# A helical minibinder against an actinomycete protein

## How the starting design sat

Our starting design was a 67-residue minibinder with two helices and a looping tail. Its target was a protein, or possibly one domain of it, often found in actinomycetes clustered with signal peptidase and/or RNaseHII. Every structure and binding outcome here came from computational prediction, and none was measured.

Target sequence: MSAEDLENYETDMELQLYREYRDVVGLFTYVVETERRFYLANHVDLQARSADGEVYFDLTLQDAWVWDVYRSARFVKNVRVITFKDVNVEELAKSDDLELLKASDLGNDLGN

Starting binder: SRAAREALERAYEREMRRLLRELRSGENPEEAFIELTRLGRSFERRMRELFGIVFRDDDGNPIYDRQ

Structure prediction before any mutation:
């Protein structure tokens, strides 16, 4: 495999992962980020805990999608993450997307 | 060394979180996502090449942390 062939293969993998993300992001309520990766999830339990005067986070996700280039099964039932780094949890802006689609439906069909 | 490894880890975390903010902003989601993916791959490669640290086995499955 030439260096050019390897570079093209890697670019295709990156595009395929983006397309997967784009296609599935609407199925989830939350985006969650840790220091190593991010997740999409429908259920999030985030607990701040203390050990020896240091705060750490105990994160449990249910019904989730894991951002990982090489993982063959990115949909997972449960994920548990323990970290001393910040965990960011955001609710996805679903209502804005729905309002845009509803406005389009009133004036024109999207699939036609 | 440990200091060099930790500097790489901090740089990765900082850039990953920056790109995730760009992704969520919606301005250029495809570009942000592709850059994020390239960052993750580069980080794993550099950790392996510079420090002998691996995050996956030969089948691509995650390896739990070992010292």
């Amino acid at each position: 495999m030439s260096a050019e062939d390897l570079e093209n293969y890697e670019t295709d993998m990156e595009l395929q992962l983006y397309r997967e993300y784009r296609d599935v992001v609407g199925l989830f309520t939350y985006v969650v980020e840790t220091e190593r990766r991010f997740y999409l999830a429908n259920h999030v339990d985030l607990q701040a805990r203390s050990a020896d005067g240091e705060v750490y986070f105990d994160l449990t996700l249910q019904d989730a999608w894991v951002w990982d280039v090489y993982r063959s099964a990115r949909f997972v039932k449960n994920v548990r993450v323990i970290t001393f780094k910040d965990v960011n949890v955001e609710e996805l802006a679903k209502s804005d997307d729905l309002e845009l689609l509803k406005a389009s439906d009133l004036g024109n069909d999207l699939g036609n | 060394s440990r200091a060099a490894r930790e500097a790489l880890e901090r740089a990765y975390e900082r850039e990953m979180r920056r790109l995730l903010r760009e992704l969520r902003s919606g301005e250029n989601p495809e570009e942000a996502f592709i850059e994020l993916t390239r960052l993750g791959r580069s980080f794993e490669r550099r950790m392996r090449e510079l420090f002998g640290i691996v995050f996956r086995d030969d089948d691509g499955n995650p390896i739990y942390d070992r010292q």

The binder's helix 1 lay along the target's E35–R37 loop and the neighboring strand residues E33 and F38. Helix 2 faced a target helix bearing E10, E14, L17, Y18 and Y21, and also reached the target's loop residues W67, V69 and Y70.

All mutations were in the binder. Each mutant was built on, and compared with, the best design so far, which we will call the incumbent.

## Charged positions and helix ends

We begin with R17->Q/P29->R/R41->I. R17 had formed a salt bridge with target E33 and a hydrogen bond to the backbone of target D86, while P29 only grazed target Y18. R41 had bridged to target E10 and E14 and rested against target V69 and Y70.

With these mutations, the binder was predicted to rank far below the incumbent, and no reliable pose emerged. Removing arginines that faced acidic patches was a plausible cause, though the change at 29 could also have contributed.

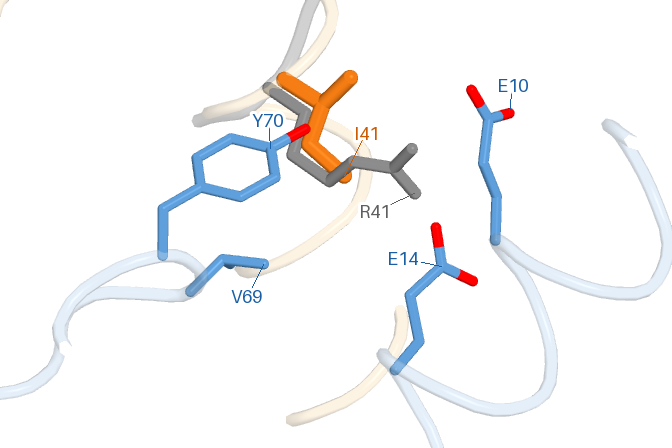
R41->I overlaid on the earlier pose near target E10, E14, V69 and Y70, with the old side chain gray, the new one orange and target residues blue. Here and below, any dashes link polar atoms that lie close in one sampled model; only those that persist from model to model count as bonds in the text.

Next came A4->E, near the start of helix 1, where the alanine had no lasting contact with the target.

This mutant showed essentially unchanged predicted binding and was not kept. The glutamate found no partner either, presumably because it sat too far from the interface.

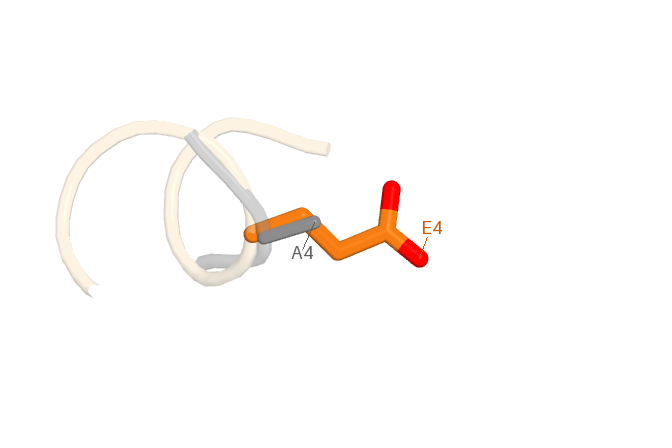
A4->E, with no target residue near enough to draw.

E13->D shortened an acidic side chain in helix 1. The glutamate had leaned on target E35 and formed a salt bridge with target K85.

Had this mutation gone ahead, the incumbent would have been the better binder, by prediction. D13 still touched target E35, but the bridge to K85 disappeared, as did the one from binder R17 to target E33. Aspartate has the same charge with one less methylene, so reach probably mattered.

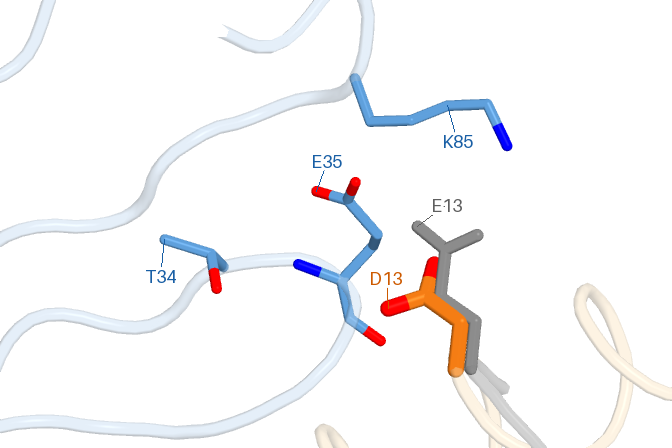
E13->D beside target T34, E35 and K85.

## The middle of the interface and its flanks

Now consider F33->I/T37->M/G60->V. F33 had nestled among target L17, Y18, Y21 and W67, and T37 had touched target E14 and V69. G60, in the tail, had no steady partner.

In silico, affinity declined sharply relative to the incumbent, and the binder could not be placed with confidence. Isoleucine may have filled that largely aromatic pocket less well than a flat ring, but the mutations were not tested separately.

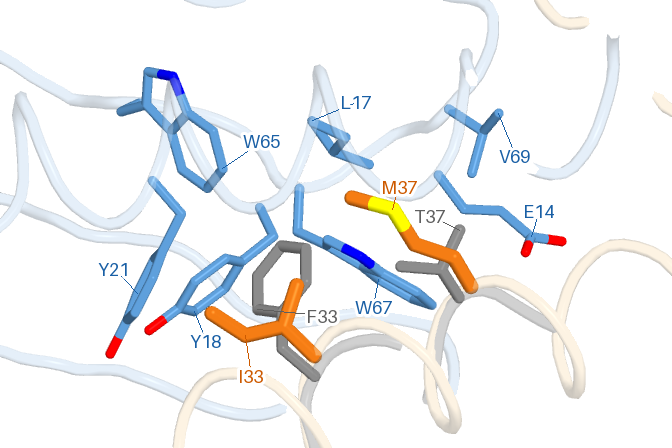
F33->I/T37->M overlaid on the earlier pose among target E14, L17, Y18, Y21, W67 and V69.

Y12->V/P29->V/R38->Y involved both helices. Y12 had lain against target R36 and hydrogen-bonded to its backbone, P29 had brushed target Y18, and R38 had paired with target E14.

The predicted affinity trailed the incumbent's by a wide margin, with no dependable pose. Valine cannot make tyrosine's side-chain hydrogen bond, and tyrosine lacks arginine's charge, so either loss might have been responsible.

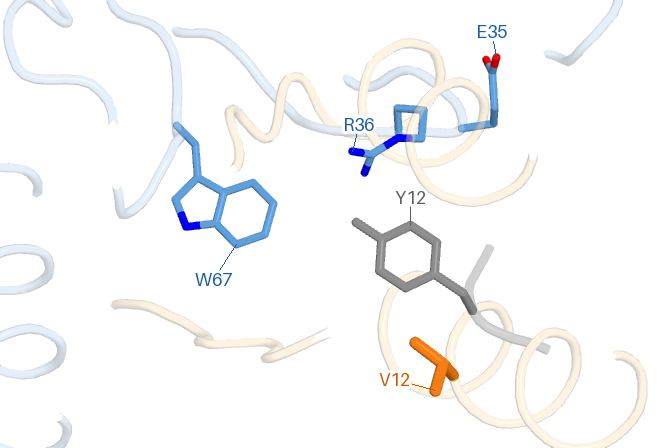
Y12->V overlaid on the earlier pose near target E35, R36 and W67.

In M16->F/L20->F/R56->Y, three positions became aromatic. M16 had rested on target E35, R36 and R37, and L20 on target E33 and F38. R56 had made no regular contact.

This was likely a large improvement in binding, and the mutant became the incumbent. F16 kept the methionine's partners and added target F38 and W67, while F20 extended to target V31. Elsewhere, binder R17, L23 and I34 gained packing on target E35, F38 and E14, respectively, although binder R24 lost its bridge to target E33.

The broad rings probably covered this nonpolar surface more fully. Y56 stayed clear of the target, which pointed toward the phenylalanines without isolating either.

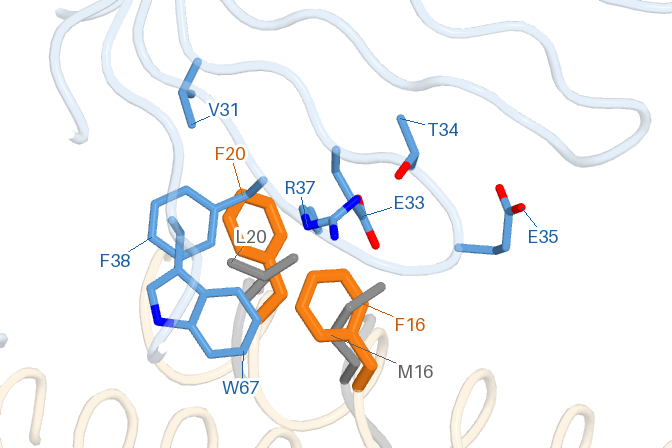
M16->F/L20->F against target V31, E33, E35, R37, F38 and W67.

On that background came E9->D/E30->D/T37->Y. E9 had no stable contact, E30 had leaned on target Y18, and T37 had sat against target E14 and V69.

With this set, the binder likely ranked far below the incumbent, and its placement was uncertain. Tyrosine may have been too bulky for the threonine's space, and aspartate tends to support helices less well than glutamate.

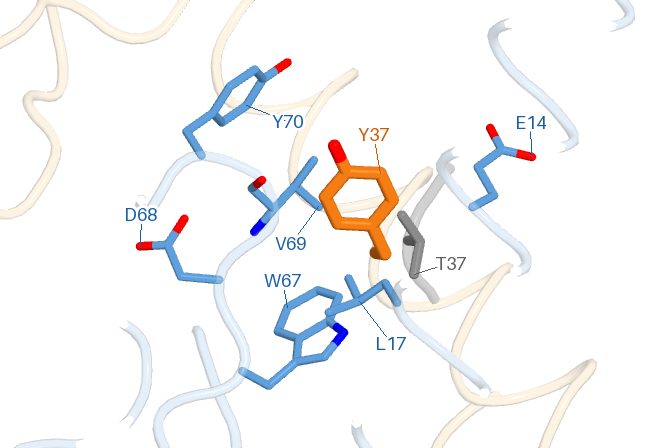
T37->Y overlaid on the earlier pose near target E14, L17, W67, V69 and Y70.

The next mutant was R17->H/F33->V/D58->R. R17 had engaged target E33, E35 and D86, and the pocket around F33 now included target F38. D58 had formed a salt bridge with target R71.

The mutant showed greatly reduced predicted binding and gave no trustworthy pose. Each mutation offered a possible reason: histidine is short and mostly uncharged, valine would underfill the pocket, and R58 could repel target R71.

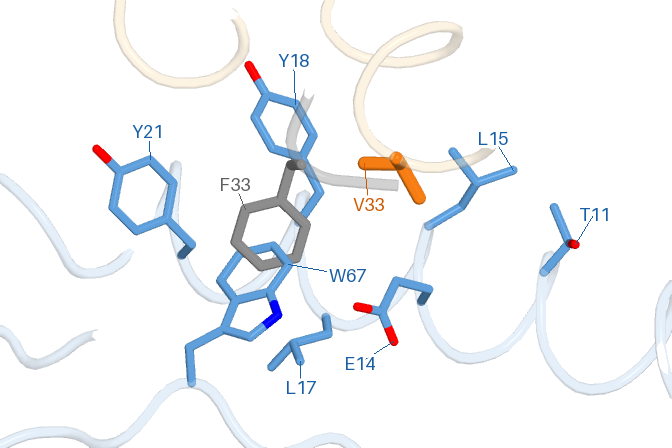
F33->V with target E14, L17, Y18, Y21 and W67.

Y12->D/E13->Y/F20->V stayed within helix 1. Y12 had held target R36, E13 had touched target E35 and paired with K85, and F20 had covered target V31, E33 and F38.

Adopting it would have left the incumbent much the better binder, according to the prediction, which settled on no clear pose. Giving up a hydrogen bond, a salt bridge and a ring's packing together was probably too costly.

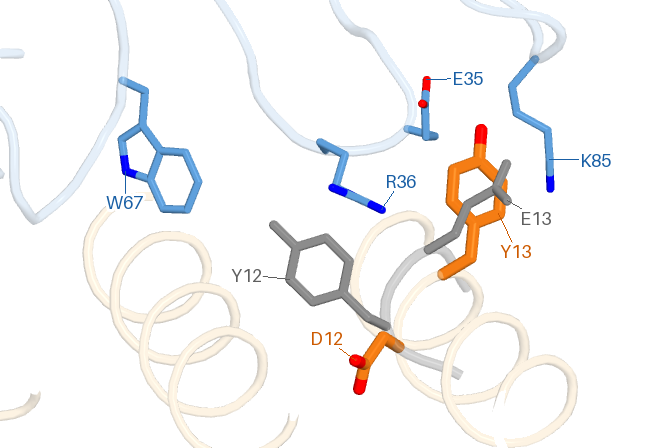
Y12->D/E13->Y overlaid on the earlier pose beside target E35, R36, W67 and K85.

## The tail and the outer surface

F55->L changed a tail residue that had only skimmed target R36.

The computed affinity improved over the incumbent's, and the mutation was carried forward. L55 itself still just skimmed R36, but binder Y56 now packed against target D68 and Y70 and hydrogen-bonded to D68. Meanwhile, binder D58 let go of target R71, and binder T37 of target V69. The benefit seemed indirect, perhaps because a smaller side chain let the tail settle differently.

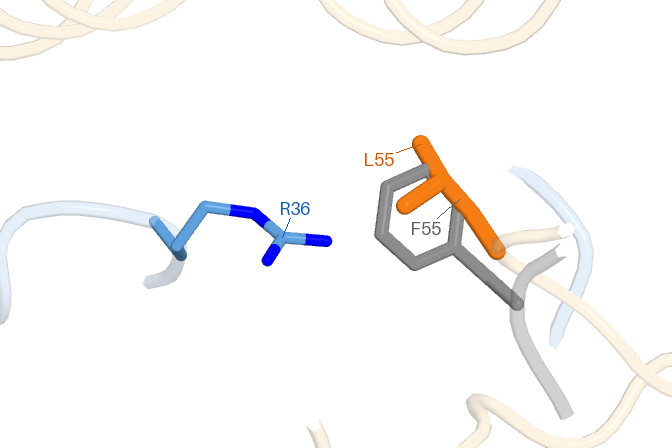
F55->L next to target R36.

L50->E put a charge on helix 2, where the leucine had no persistent target contact.

The modelled affinity roughly equaled the incumbent's, so L50 stayed. E50 also made no contact, and although binder T37 regained target V69, that brought no evident advantage.

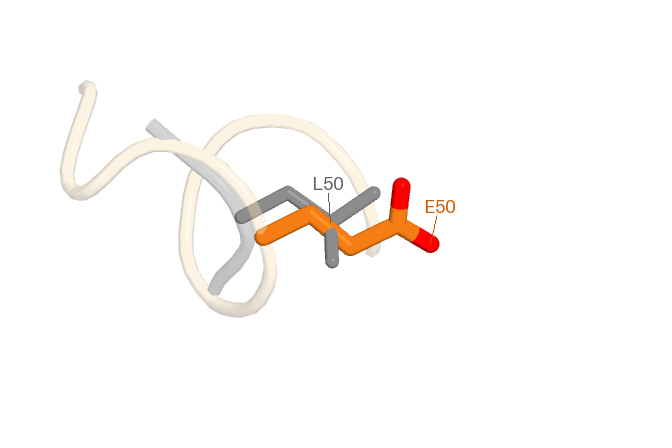
L50->E, with no target residue close enough to show.

A4->E then came up on the current incumbent, whose alanine still lay away from the target.

For predicted binding it was a wash, and it was again set aside. The glutamate remained unpartnered, as it had on the starting design.

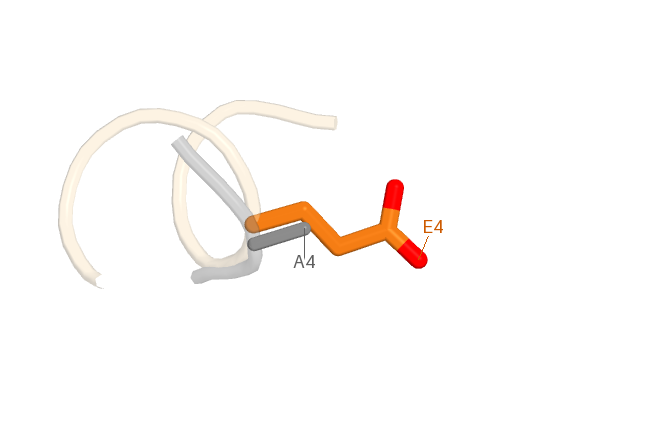
A4->E, with no target residue within drawing range.

## The helix faces and the loops

We turn to F33->L/I34->M/D65->E. F33 had occupied its aromatic pocket, I34 had touched target E14 and L15, and D65 had bridged to target R36.

Conservative as these mutations looked, the binder was predicted to rank far below the incumbent, without a credible pose. Isoleucine, valine and now leucine at 33 had all appeared in such mutants. That suggested the ring mattered, although other mutations accompanied it every time.

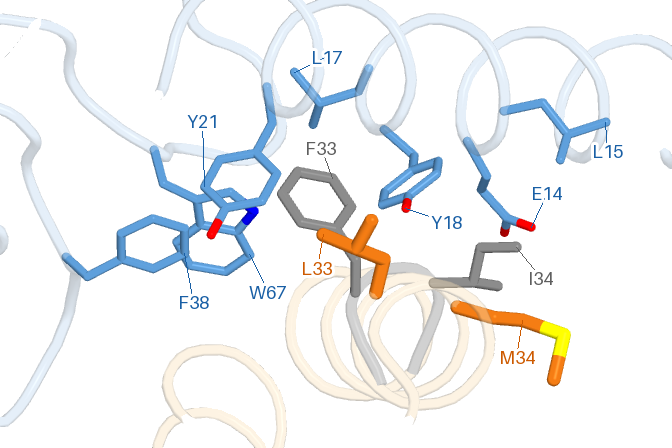
F33->L/I34->M overlaid on the earlier pose among target E14, L15, L17, Y18, Y21, F38 and W67.

In Y12->L/T37->S/R41->F, the outgoing tyrosine had held target R36 and the threonine had touched target E14. R41 had bridged to target E14 while packing on E10, V69 and Y70.

This mutant showed much weaker modelled binding, and no convincing pose was found. Leucine and phenylalanine could supply bulk, but neither the hydrogen bond nor the charge of the residues they replaced, which may explain the drop.

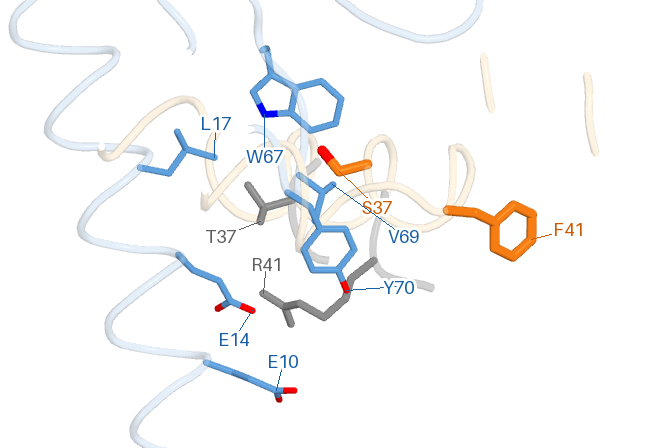
T37->S/R41->F overlaid on the earlier pose near target E10, E14, W67, V69 and Y70.

T37->V/P62->E/D65->W combined helix 2 with the tail. T37 had contacted target E14, P62 had rested on target R71, and D65 had paired with target R36.

If it had gone ahead, the incumbent would have remained the better predicted binder. V37 touched target E14 and V69, E62 bridged to target R37 in place of packing on R71, and W65 hardly met target R36. With gains and losses mixed, the contacts did not single out a cause.

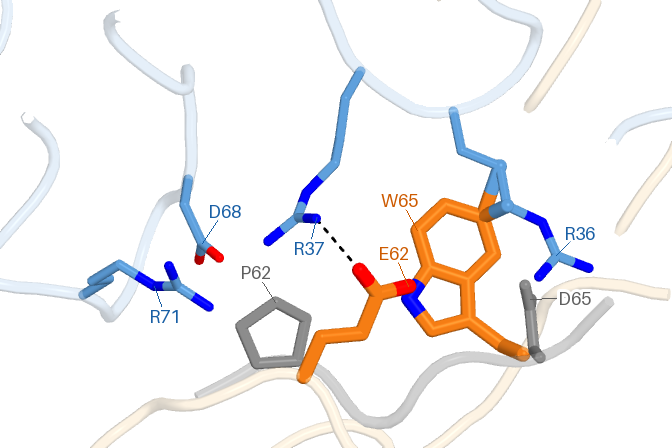
P62->E/D65->W near target R36, R37, D68 and R71.

Then came S25->E/E27->P/D65->S. S25 ended helix 1 and E27 sat in the following loop, both without steady target contacts. D65 had its salt bridge to target R36.

In silico, affinity improved over the incumbent's, and all three mutations were kept. None of the new side chains held a contact with the target. However, binder R21 gained salt bridges to target E33 and E90, and binder T37 returned to target V69, while binder Y56 left target D68 and Y70. Proline may have stiffened the turn between the helices, but that was conjecture. The D65 bridge was evidently dispensable here.

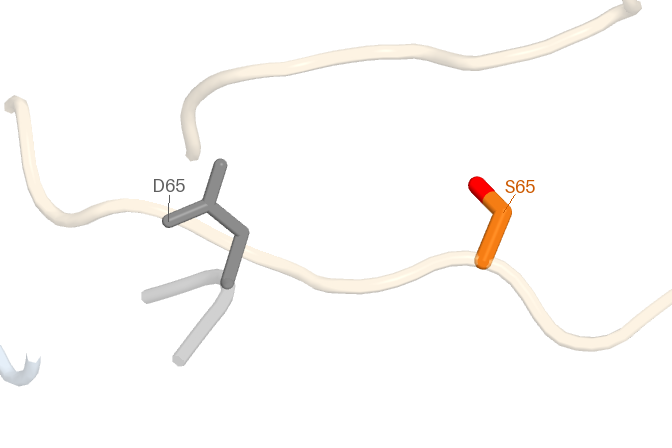
D65->S, with the earlier binder overlaid on the new pose and no target residue near enough to draw.

F16->Q placed a polar side chain where the ring had contacted target E35, R36, R37, F38 and W67.

The predicted affinity trailed far behind the incumbent's, and no secure pose remained. This single mutation isolated position 16. Methionine had supported a pose and phenylalanine had packed more widely, so the site probably needed a large nonpolar side chain.

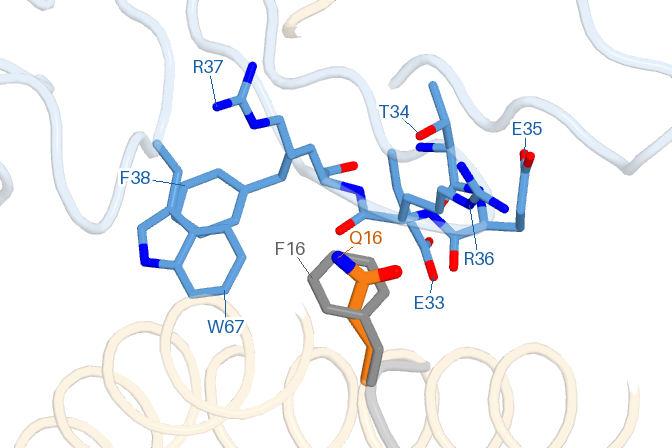
F16->Q overlaid on the earlier pose among target E35, R36, R37, F38 and W67.

## The interface as a whole

The best design carried M16->F/L20->F/S25->E/E27->P/F55->L/R56->Y/D65->S. It was predicted to bind far better than the start, with a confidently modelled interface.

Final binder: SRAAREALERAYEREFRRLFRELREGPNPEEAFIELTRLGRSFERRMRELFGIVLYDDDGNPIYSRQ

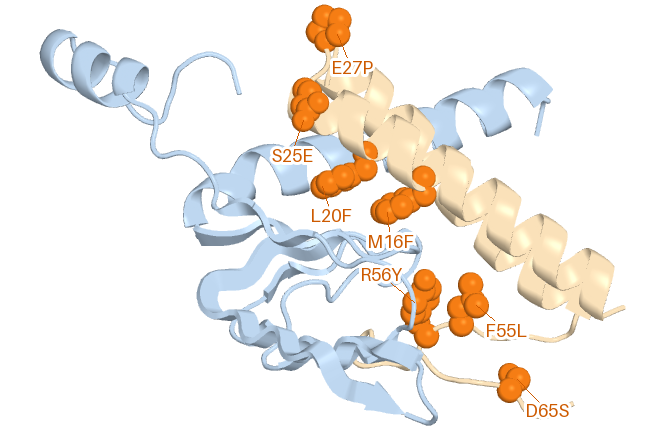
The final complex, with the target pale blue, the binder pale orange and side chains that differ from the start as orange spheres.

What did this target want? The predictions favored an aromatic center, with binder F16, F20 and F33 covering target V31, F38, W67 and the helix face at L17, Y18 and Y21. The evidence was most direct at position 16.

Around that center, they favored long, complementary charges: binder R17, R21 and R24 facing target E33 and E90, binder R38 and R41 facing target E14, and binder E13 reaching target K85. The best design also retained Y12 for its hydrogen bond to the backbone of target R36, and a compact threonine at 37. Away from the main contacts, leucine was preferred to phenylalanine at binder 55, while glutamate at 4 or 50 made little difference.

The predictions argued most clearly against polar glutamine at binder 16 and shorter aspartate at 13. With less certainty, since those mutations came in groups, they also argued against trading away the binder's rings at 12, 20 and 33 or its arginines at 17, 38 and 41.